Designing a nanobody against a Sphingomonadales toxin

The target is a toxin from Sphingomonadales, and the sequence used may be just one domain of it. The site combines a helical face with a strand near the N-terminus and neighbouring loop residues, and it offers both hydrophobic and acidic side chains. The binder is a nanobody, with three binding loops, CDR1 to CDR3. All structures and binding outcomes here are computer predictions, not laboratory measurements.

Target sequence: MSGYELSPAAERDLEDIWDYTFETWSREQANSYIGDLIAMFGRIADSPLLGVDVSYLRDGYRKQRCGAHLIFYKIAATHVAIIRILHARRDVEAVL

Starting nanobody: QVQLVETGGGLVQAGGSLRLSCAASGNGFIFYIFGWFRQAPGKQRELVAAISVLGGTNYADSVKGRFTISRDNTKGSVYLQMNSLKPEDTAVYYCAARRLSRLGEDFAYWGRGTQVTVSS

Predicted complex (target, then binder):
Amino acid sequence: MSGYELSPAAERDLEDIWDYTFETWSREQANSYIGDLIAMFGRIADSPLLGVDVSYLRDGYRKQRCGAHLIFYKIAATHVAIIRILHARRDVEAVL
Amino acid sequence: QVQLVETGGGLVQAGGSLRLSCAASGNGFIFYIFGWFRQAPGKQRELVAAISVLGGTNYADSVKGRFTISRDNTKGSVYLQMNSLKPEDTAVYYCAARRLSRLGEDFAYWGRGTQVTVSS
Repeated sequence: MSGYELSPAAERDLEDIWDYTFETWSREQANSYIGDLIAMFGRIADSPLLGVDVSYLRDGYRKQRCGAHLIFYKIAATHVAIIRILHARRDVEAVL
Repeated sequence: QVQLVETGGGLVQAGGSLRLSCAASGNGFIFYIFGWFRQAPGKQRELVAAISVLGGTNYADSVKGRFTISRDNTKGSVYLQMNSLKPEDTAVYYCAARRLSRLGEDFAYWGRGTQVTVSS
């Protein structure tokens, strides 16, 4: 497995995270933090079992922490699907 | 979905400079990878420069050192600064975008293009 793609919801999550980080700190910090998230997408694609199995929340879901966020994903036949990127302190059952 | 509109083309003498702008409208600017392509009459469209989500850049050998791609994530714009222009740079220049992924997807969103003509 060496590829990934983002769901429409994950794309919106990523944009919201950039906007928040930019408004709160700086463009440099927003770019750096988004870079960390994108690098983790690559790591997940290279090693899809890296994240913790959370099928009890949604069948087939796994999660991986990156900074203050949890990356939720599924393993598809030829790639990893990044489904959501949610703040770690959020009630994820309510928003998944 | 992103819509792309190029501006800044025109006629310029060899050795001159132009700056192309690409206004991107629609949600999610920061999750697109952008490229500038060009197509001269009778030739295949070629990638000139690309810029990743984080600002990493890549250039065709024919333009290295003369062209600079940049992006402004706040304004939602992509630029191509073209210096030391040569007649062989004459082409229609297209702004293009593709979604962030590692699936080898081609650029899917394209502007209408802007003409650059470099006279000797």

Residues are numbered sequentially along each chain, not by an antibody scheme. Every mutation is in the binder. Each step is made on, and compared with, the reference: the best design so far, initially the starting nanobody.

Step 1. What does Phe31→Lys + Arg102→Glu do? Result: the variant ranks far worse, and the model cannot place it reliably. In the reference, Phe31 of CDR1 rests on the target's Leu14. Arg102 of CDR3 forms a salt bridge with the target's Asp46, lies against Tyr4 and Gly42, and hydrogen-bonds to the backbone of Ser2 and Tyr4. A charge on a hydrophobic patch and an acid facing an acid could both hurt, but their effects cannot be separated here.

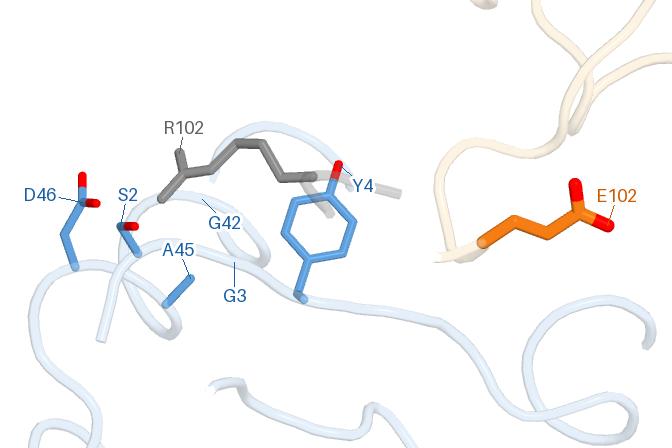
Arg102→Glu laid onto the reference pose near the target's Ser2, Tyr4 and Asp46, with the old side chain gray, the new one orange and target residues blue. The close-ups each come from a single predicted structure, whose polar contacts are dashed; a bond that most other predictions lack is treated as absent in the text.

Step 2. How does Phe31→Leu fare by itself? Result: it is predicted to be harmless, ranking about level, and the reference stays. Leucine keeps the contact with the target's Leu14 and adds Glu11, while the binder's Ser101 trades contact with the target's Glu5 for a hydrogen bond to the Tyr4 backbone. Position 31 apparently does not need an aromatic ring.

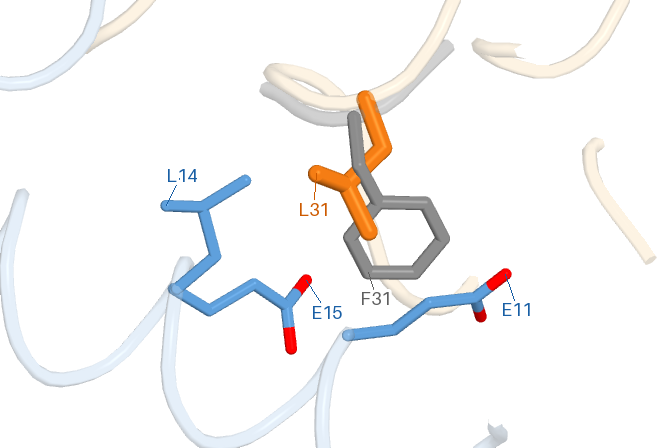
Phe31→Leu beside the target's Glu11, Leu14 and Glu15.

Step 3. What follows from Leu54→Gly + Arg102→Gly? Result: the pair comes out behind in the prediction. Leu54, in CDR2, only grazes the target's Asn31, Ile34 and Gly35 in the reference, whereas Arg102 is extensively engaged. Glycine removes both side chains, and no dependable pose remains. The arginine is the likelier loss, though this step does not isolate it.

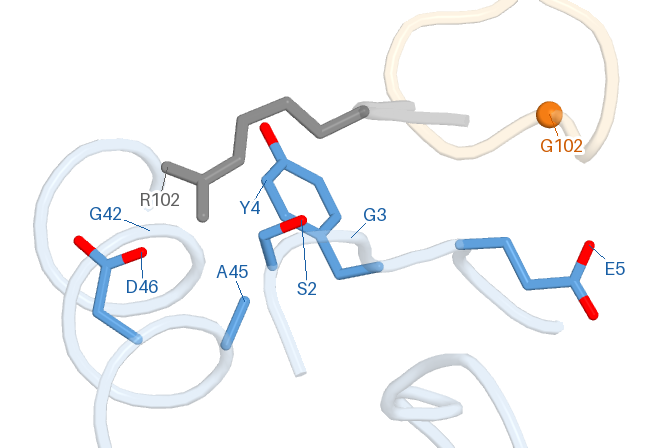
Arg102→Gly laid onto the reference pose near the target's Ser2, Tyr4 and Asp46.

Step 4. What is the effect of Arg102→Thr? Result: it is predicted to be harmful. Threonine is short and uncharged, so it cannot reproduce the salt bridge to the target's Asp46. The pose is uncertain, but this single mutation shows that position 102 matters in the starting design.

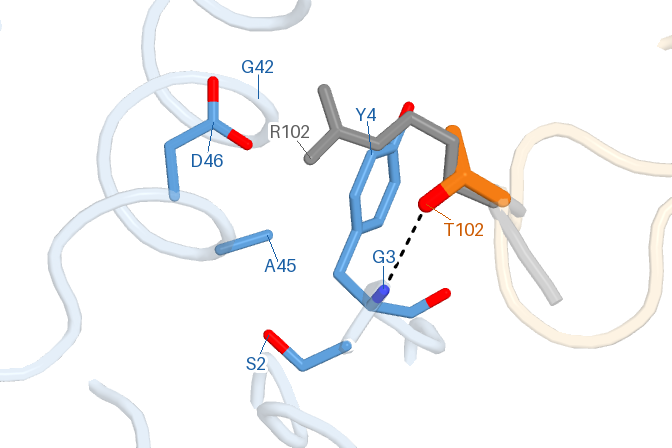
Arg102→Thr with the target's Ser2, Tyr4, Gly42 and Asp46.

Step 5. How does Arg102→Gln compare? Result: it ranks worse, without a trustworthy pose. Glutamine retains some of arginine's length and can donate hydrogen bonds, but it is neutral. This suggests that polarity alone is not enough near the target's Asp46, and that charge or full reach counts.

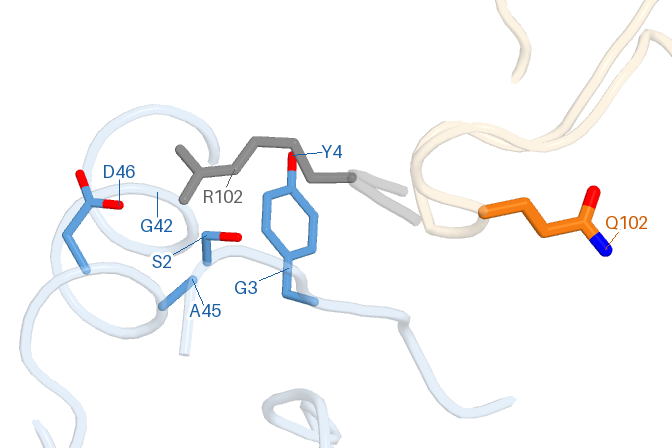
Arg102→Gln laid onto the reference pose near the target's Ser2, Tyr4 and Asp46.

Step 6. What happens with Ser101→Thr? Result: the prediction puts it behind the reference. Ser101, in CDR3, sits against Glu5 on the target's strand. Threonine keeps the hydroxyl and adds a methyl branch next to the backbone. Crowding is a plausible cause, although the variant's placement is too unsure to confirm it.

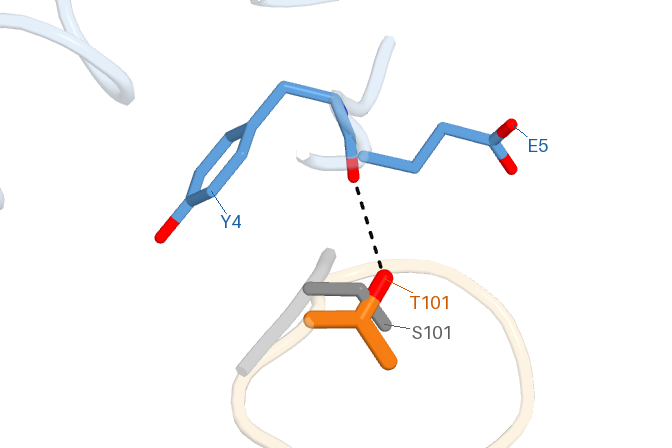
Ser101→Thr next to the target's Tyr4 and Glu5.

Step 7. Where does Ile30→Gln + Leu54→Asn rank? Result: it ranks worse, and its binding position is unresolved. In the reference, Ile30 of CDR1 leans on the target's Trp18, and Leu54 skims the helix around Ile34. Two hydrophobic side chains become polar amides, which probably suit these surfaces less well. Either could be responsible.

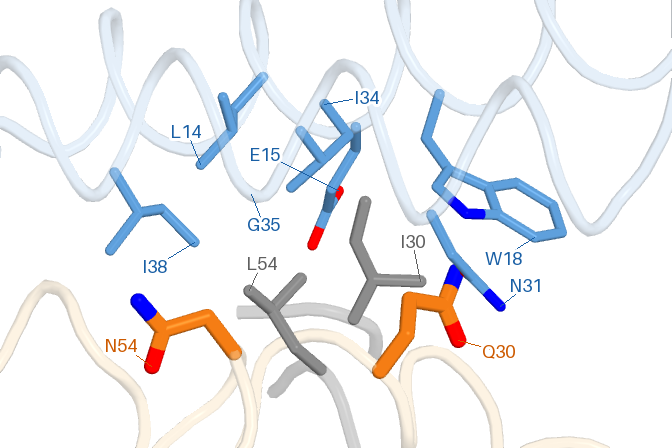
Ile30→Gln + Leu54→Asn among the target's Trp18, Asn31, Ile34 and Ile38.

Step 8. What does Leu54→Phe bring? Result: the mutation is predicted to be harmful. Leucine has only slight contact with the target's Asn31, Ile34 and Gly35, and the larger, flatter phenylalanine yields no reliable pose. Such light contacts do not explain the drop, though shape may matter.

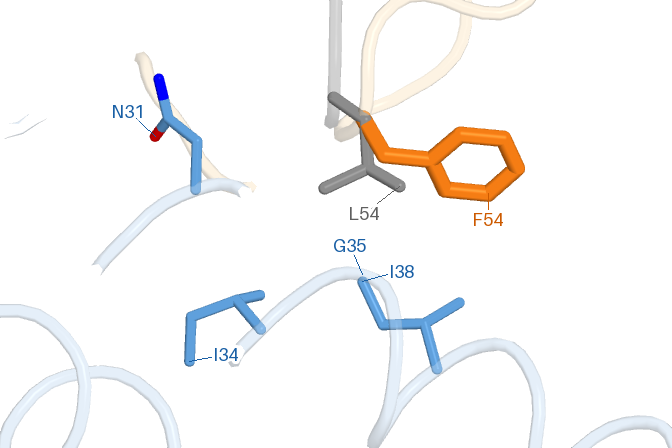
Leu54→Phe facing the target's Asn31, Ile34, Gly35 and Ile38.

Step 9. How does the binder respond to Arg102→Asp? Result: it comes out behind in the prediction, with no settled pose. A short acid replaces the long basic partner of the target's Asp46. Repulsion may contribute, but neutral threonine and glutamine also rank worse, so the common cause is probably the loss of arginine's charge and reach.

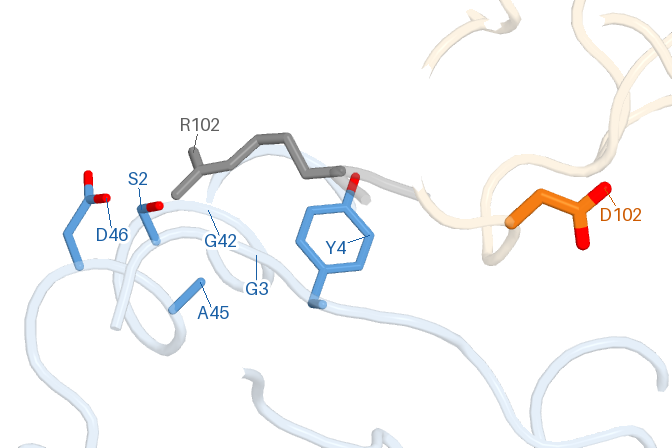
Arg102→Asp laid onto the reference pose near the target's Tyr4, Gly42 and Asp46.

Step 10. What comes of Arg99→His + Arg102→Ser? Result: the combination ranks worse. In the reference, these CDR3 arginines pair with the target's Glu11 and Asp46, respectively. Histidine is shorter and mostly uncharged at neutral pH, and serine is small and neutral, so neither is likely to preserve a salt bridge. The model finds no convincing pose.

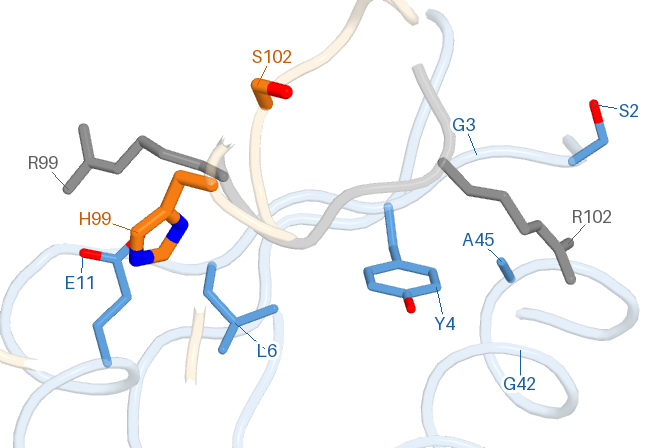
Arg99→His + Arg102→Ser laid onto the reference pose near the target's Tyr4, Leu6 and Glu11.

Step 11. How does Ile30→Tyr + Arg99→His perform? Result: the pair is predicted to be harmful. A bulky ring replaces the isoleucine lying on the target's Trp18, and the arginine that pairs with the target's Glu11 is removed. With two mutations and a doubtful pose, the cost cannot be assigned to either.

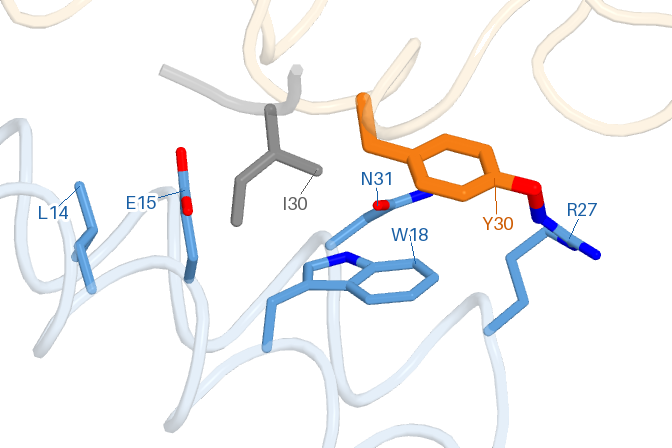
Ile30→Tyr near the target's Leu14, Glu15, Trp18 and Arg27.

Step 12. What does Gly28→Tyr change? Result: it ranks far better and becomes the reference. Glycine, in CDR1, offers only a backbone hydrogen bond to the target's Glu15. Tyrosine lies against the target's Glu15, Trp18 and Asp19 and hydrogen-bonds to Asp19, so its ring and polar tip seem well matched to this mixed surface. The pose also shifts. The binder's Ile30 moves from the target's Trp18 to Ile34, and its Leu54 settles on the target's Ile38 and Ala39. The binder's Arg99 and Ser101 give up their contacts with the target's Glu11 and Glu5, respectively. The gain may reflect this reseating as well as the new side chain.

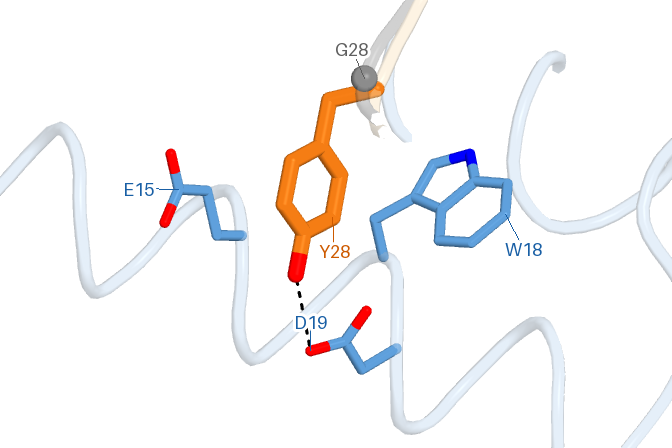
Gly28→Tyr with the target's Glu15, Trp18 and Asp19, the earlier binder laid onto the variant's pose.

Step 13. What is the outcome of Arg99→Gln? Result: it falls behind the Tyr28 reference in the prediction. In the shifted pose, Arg99 forms a salt bridge with the target's Glu15. Glutamine loses that bridge and merely brushes Glu11, suggesting that this acidic stretch favors a long, positive partner.

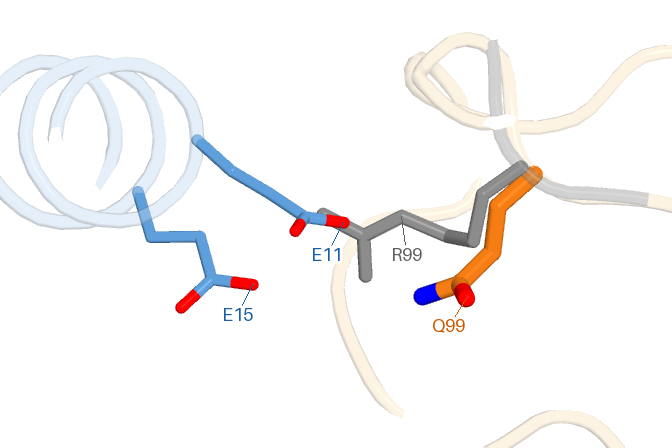
Arg99→Gln near the target's Glu11 and Glu15.

Step 14. How does Phe31→Lys + Leu103→Ile turn out? Result: it ranks far worse and cannot be placed with confidence. In the reference, Phe31 contacts the target's Leu14, Glu15 and Ile34, while Leu103 of CDR3 contacts the target's Glu5 and His79. Lysine features in a large drop here and in step 1, consistent with a poor match to hydrophobic neighbours. It is never tested alone, however, and isoleucine's different branching could also matter.

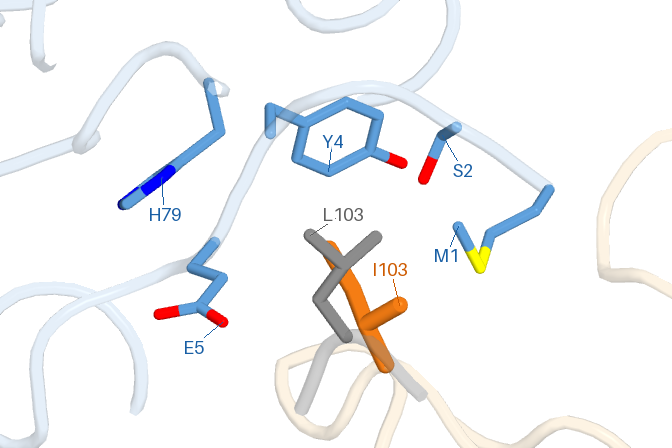
Leu103→Ile beside the target's Tyr4, Glu5 and His79.

Step 15. What does Ile30→Ala + Val53→Tyr do? Result: the variant comes out far behind in the prediction. Alanine still touches the target's Ile34, and tyrosine, in CDR2, still touches the target's Ile38, but the binder's Leu54 loses its own contact with Ile38. The large ring may displace its neighbour, or alanine may fill too little space. The contact changes are modest for so large a drop.

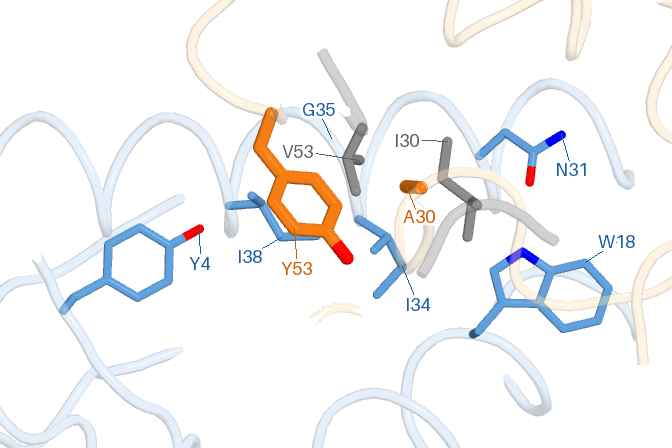
Ile30→Ala + Val53→Tyr near the target's Trp18, Ile34, Gly35 and Ile38.

Step 16. What happens with Tyr28→Lys? Result: it is predicted to be very harmful. Lysine keeps contact with the target's Trp18 and makes a salt bridge with Asp19, but no longer lies against Glu15. The binder's Phe31 also gains contact with the target's Trp18. An exposed salt bridge apparently cannot make up for the broad surface of the ring.

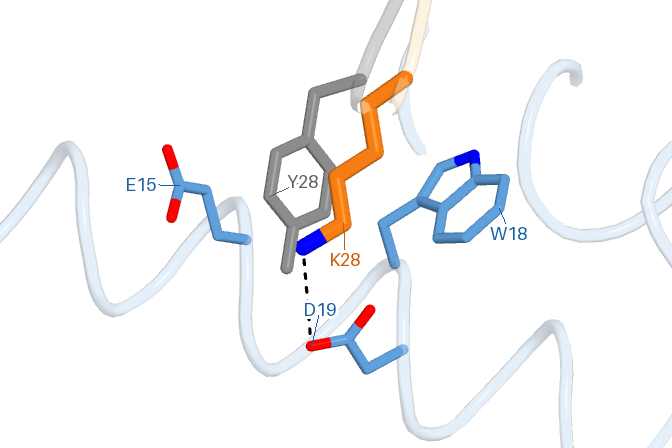
Tyr28→Lys with the target's Glu15, Trp18 and Asp19.

Step 17. How does Tyr28→Ser compare with the reference? Result: it ranks far worse. Serine makes only a hydrogen bond to the target's Glu15, and the pose shifts toward the starting contacts. The binder's Ile30 returns to the target's Trp18, its Arg99 switches from the target's Glu15 back to Glu11, and its Leu54 leaves the target's Ala39. A hydroxyl without the ring seems unable to hold the newer arrangement.

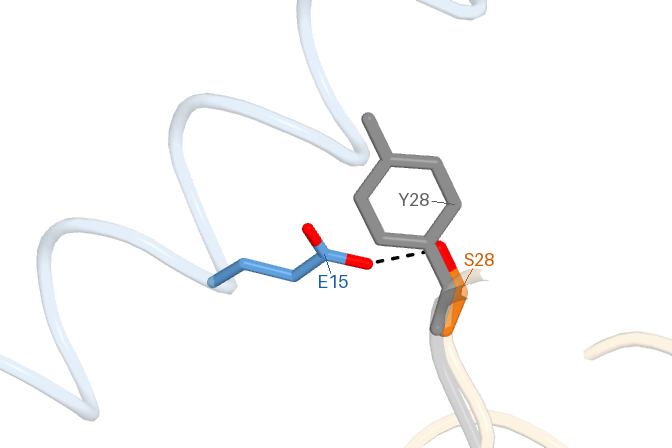
Tyr28→Ser near the target's Glu15, the earlier binder laid onto the variant's pose.

Step 18. What is the effect of Phe31→Leu + Leu100→Ile? Result: the pair is predicted to be helpful, and both mutations join the reference. Leu31 keeps the target's Leu14 but gives up Glu15 and Ile34. Ile100, in CDR3, keeps the target's Leu6 and Ile38 but gives up Tyr4. These losses do not explain the gain, though the side chains may fit more comfortably. Phe31→Leu is neutral in step 2, but on a different pose, so neither mutation can take sole credit.

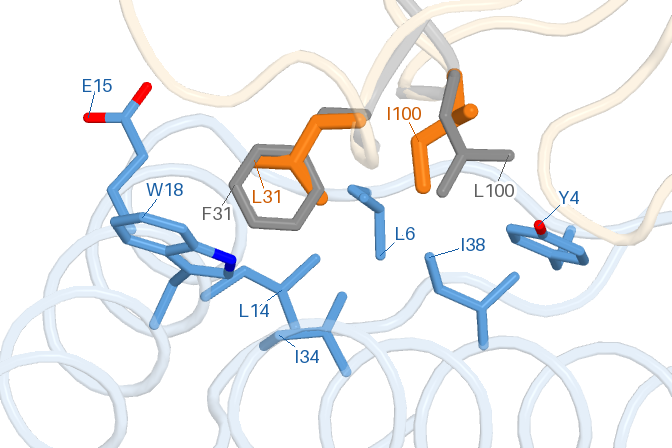
Phe31→Leu + Leu100→Ile among the target's Tyr4, Leu6, Leu14, Ile34 and Ile38.

Step 19. Where does Ser101→Gly rank? Result: it comes out ahead in the prediction and is carried forward. By this stage, serine touches the target's Leu6 and Glu11, hydrogen-bonds to Glu11, and pairs backbone to backbone with Leu6. Glycine retains only the backbone bond. The binder's Arg102 gains a salt bridge with the target's Glu11, while its Leu103 loses contact with the target's Gly3. Removing the side chain may free Glu11 for arginine and ease crowding, which would also fit the threonine result in step 6.

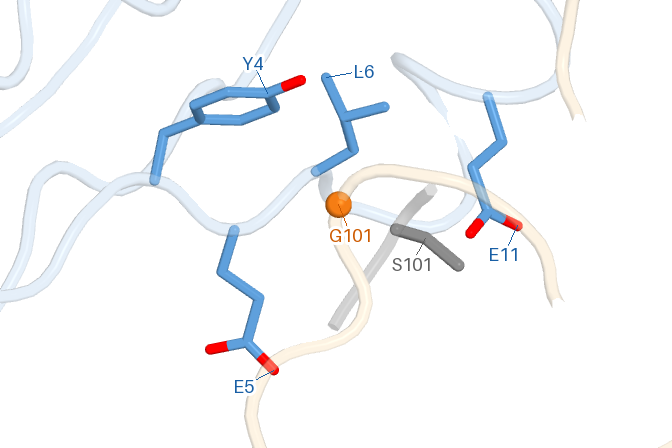
Ser101→Gly next to the target's Tyr4, Glu5, Leu6 and Glu11.

The best design overall carries Gly28→Tyr + Phe31→Leu + Leu100→Ile + Ser101→Gly. It ranks far better than the starting nanobody, and its interface is predicted with confidence.

Final nanobody: QVQLVETGGGLVQAGGSLRLSCAASGNYFILYIFGWFRQAPGKQRELVAAISVLGGTNYADSVKGRFTISRDNTKGSVYLQMNSLKPEDTAVYYCAARRIGRLGEDFAYWGRGTQVTVSS

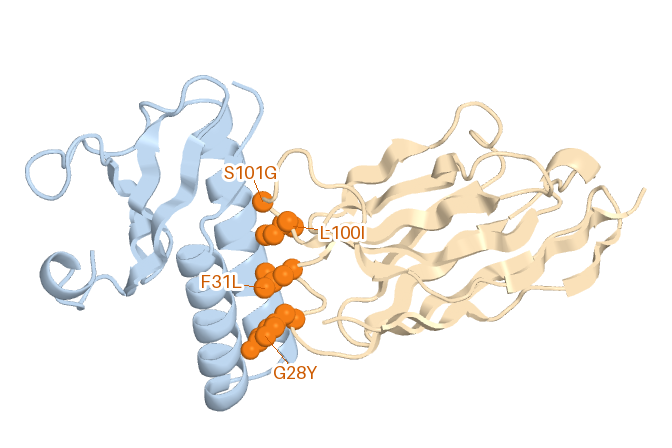
The final complex, with the target pale blue, the binder pale orange and the side chains that differ from the start as orange spheres.

What does this target want from a binder? Most clearly, the predictions favor tyrosine at binder position 28, covering the target's Glu15, Trp18 and Asp19 and hydrogen-bonding to Asp19. Glycine, serine and lysine all rank far below it.

They also favor medium-sized hydrophobic side chains over the target's nonpolar surface. Binder Leu31 meets target Leu14, binder Ile30 meets target Asn31 and Ile34, and binder Val53, Leu54 and Ile100 gather around target Ile38. Phenylalanine at 54 is best avoided. Lysine at 31, tyrosine at 53 and replacements of Ile30 also look risky, although they are tested only in pairs.

Along the target's strand, the predictions favor glycine at binder position 101, bonded backbone to backbone with target Leu6, while binder Leu103 rests on target Tyr4, Glu5 and His79. For the target's acids, they favor arginines at binder positions 99 and 102, finally paired with Glu15 and Glu11, respectively. Neutral replacements at either position, and acidic ones at 102, rank worse, though 102 is tested only on the starting design, where its partner is the target's Asp46.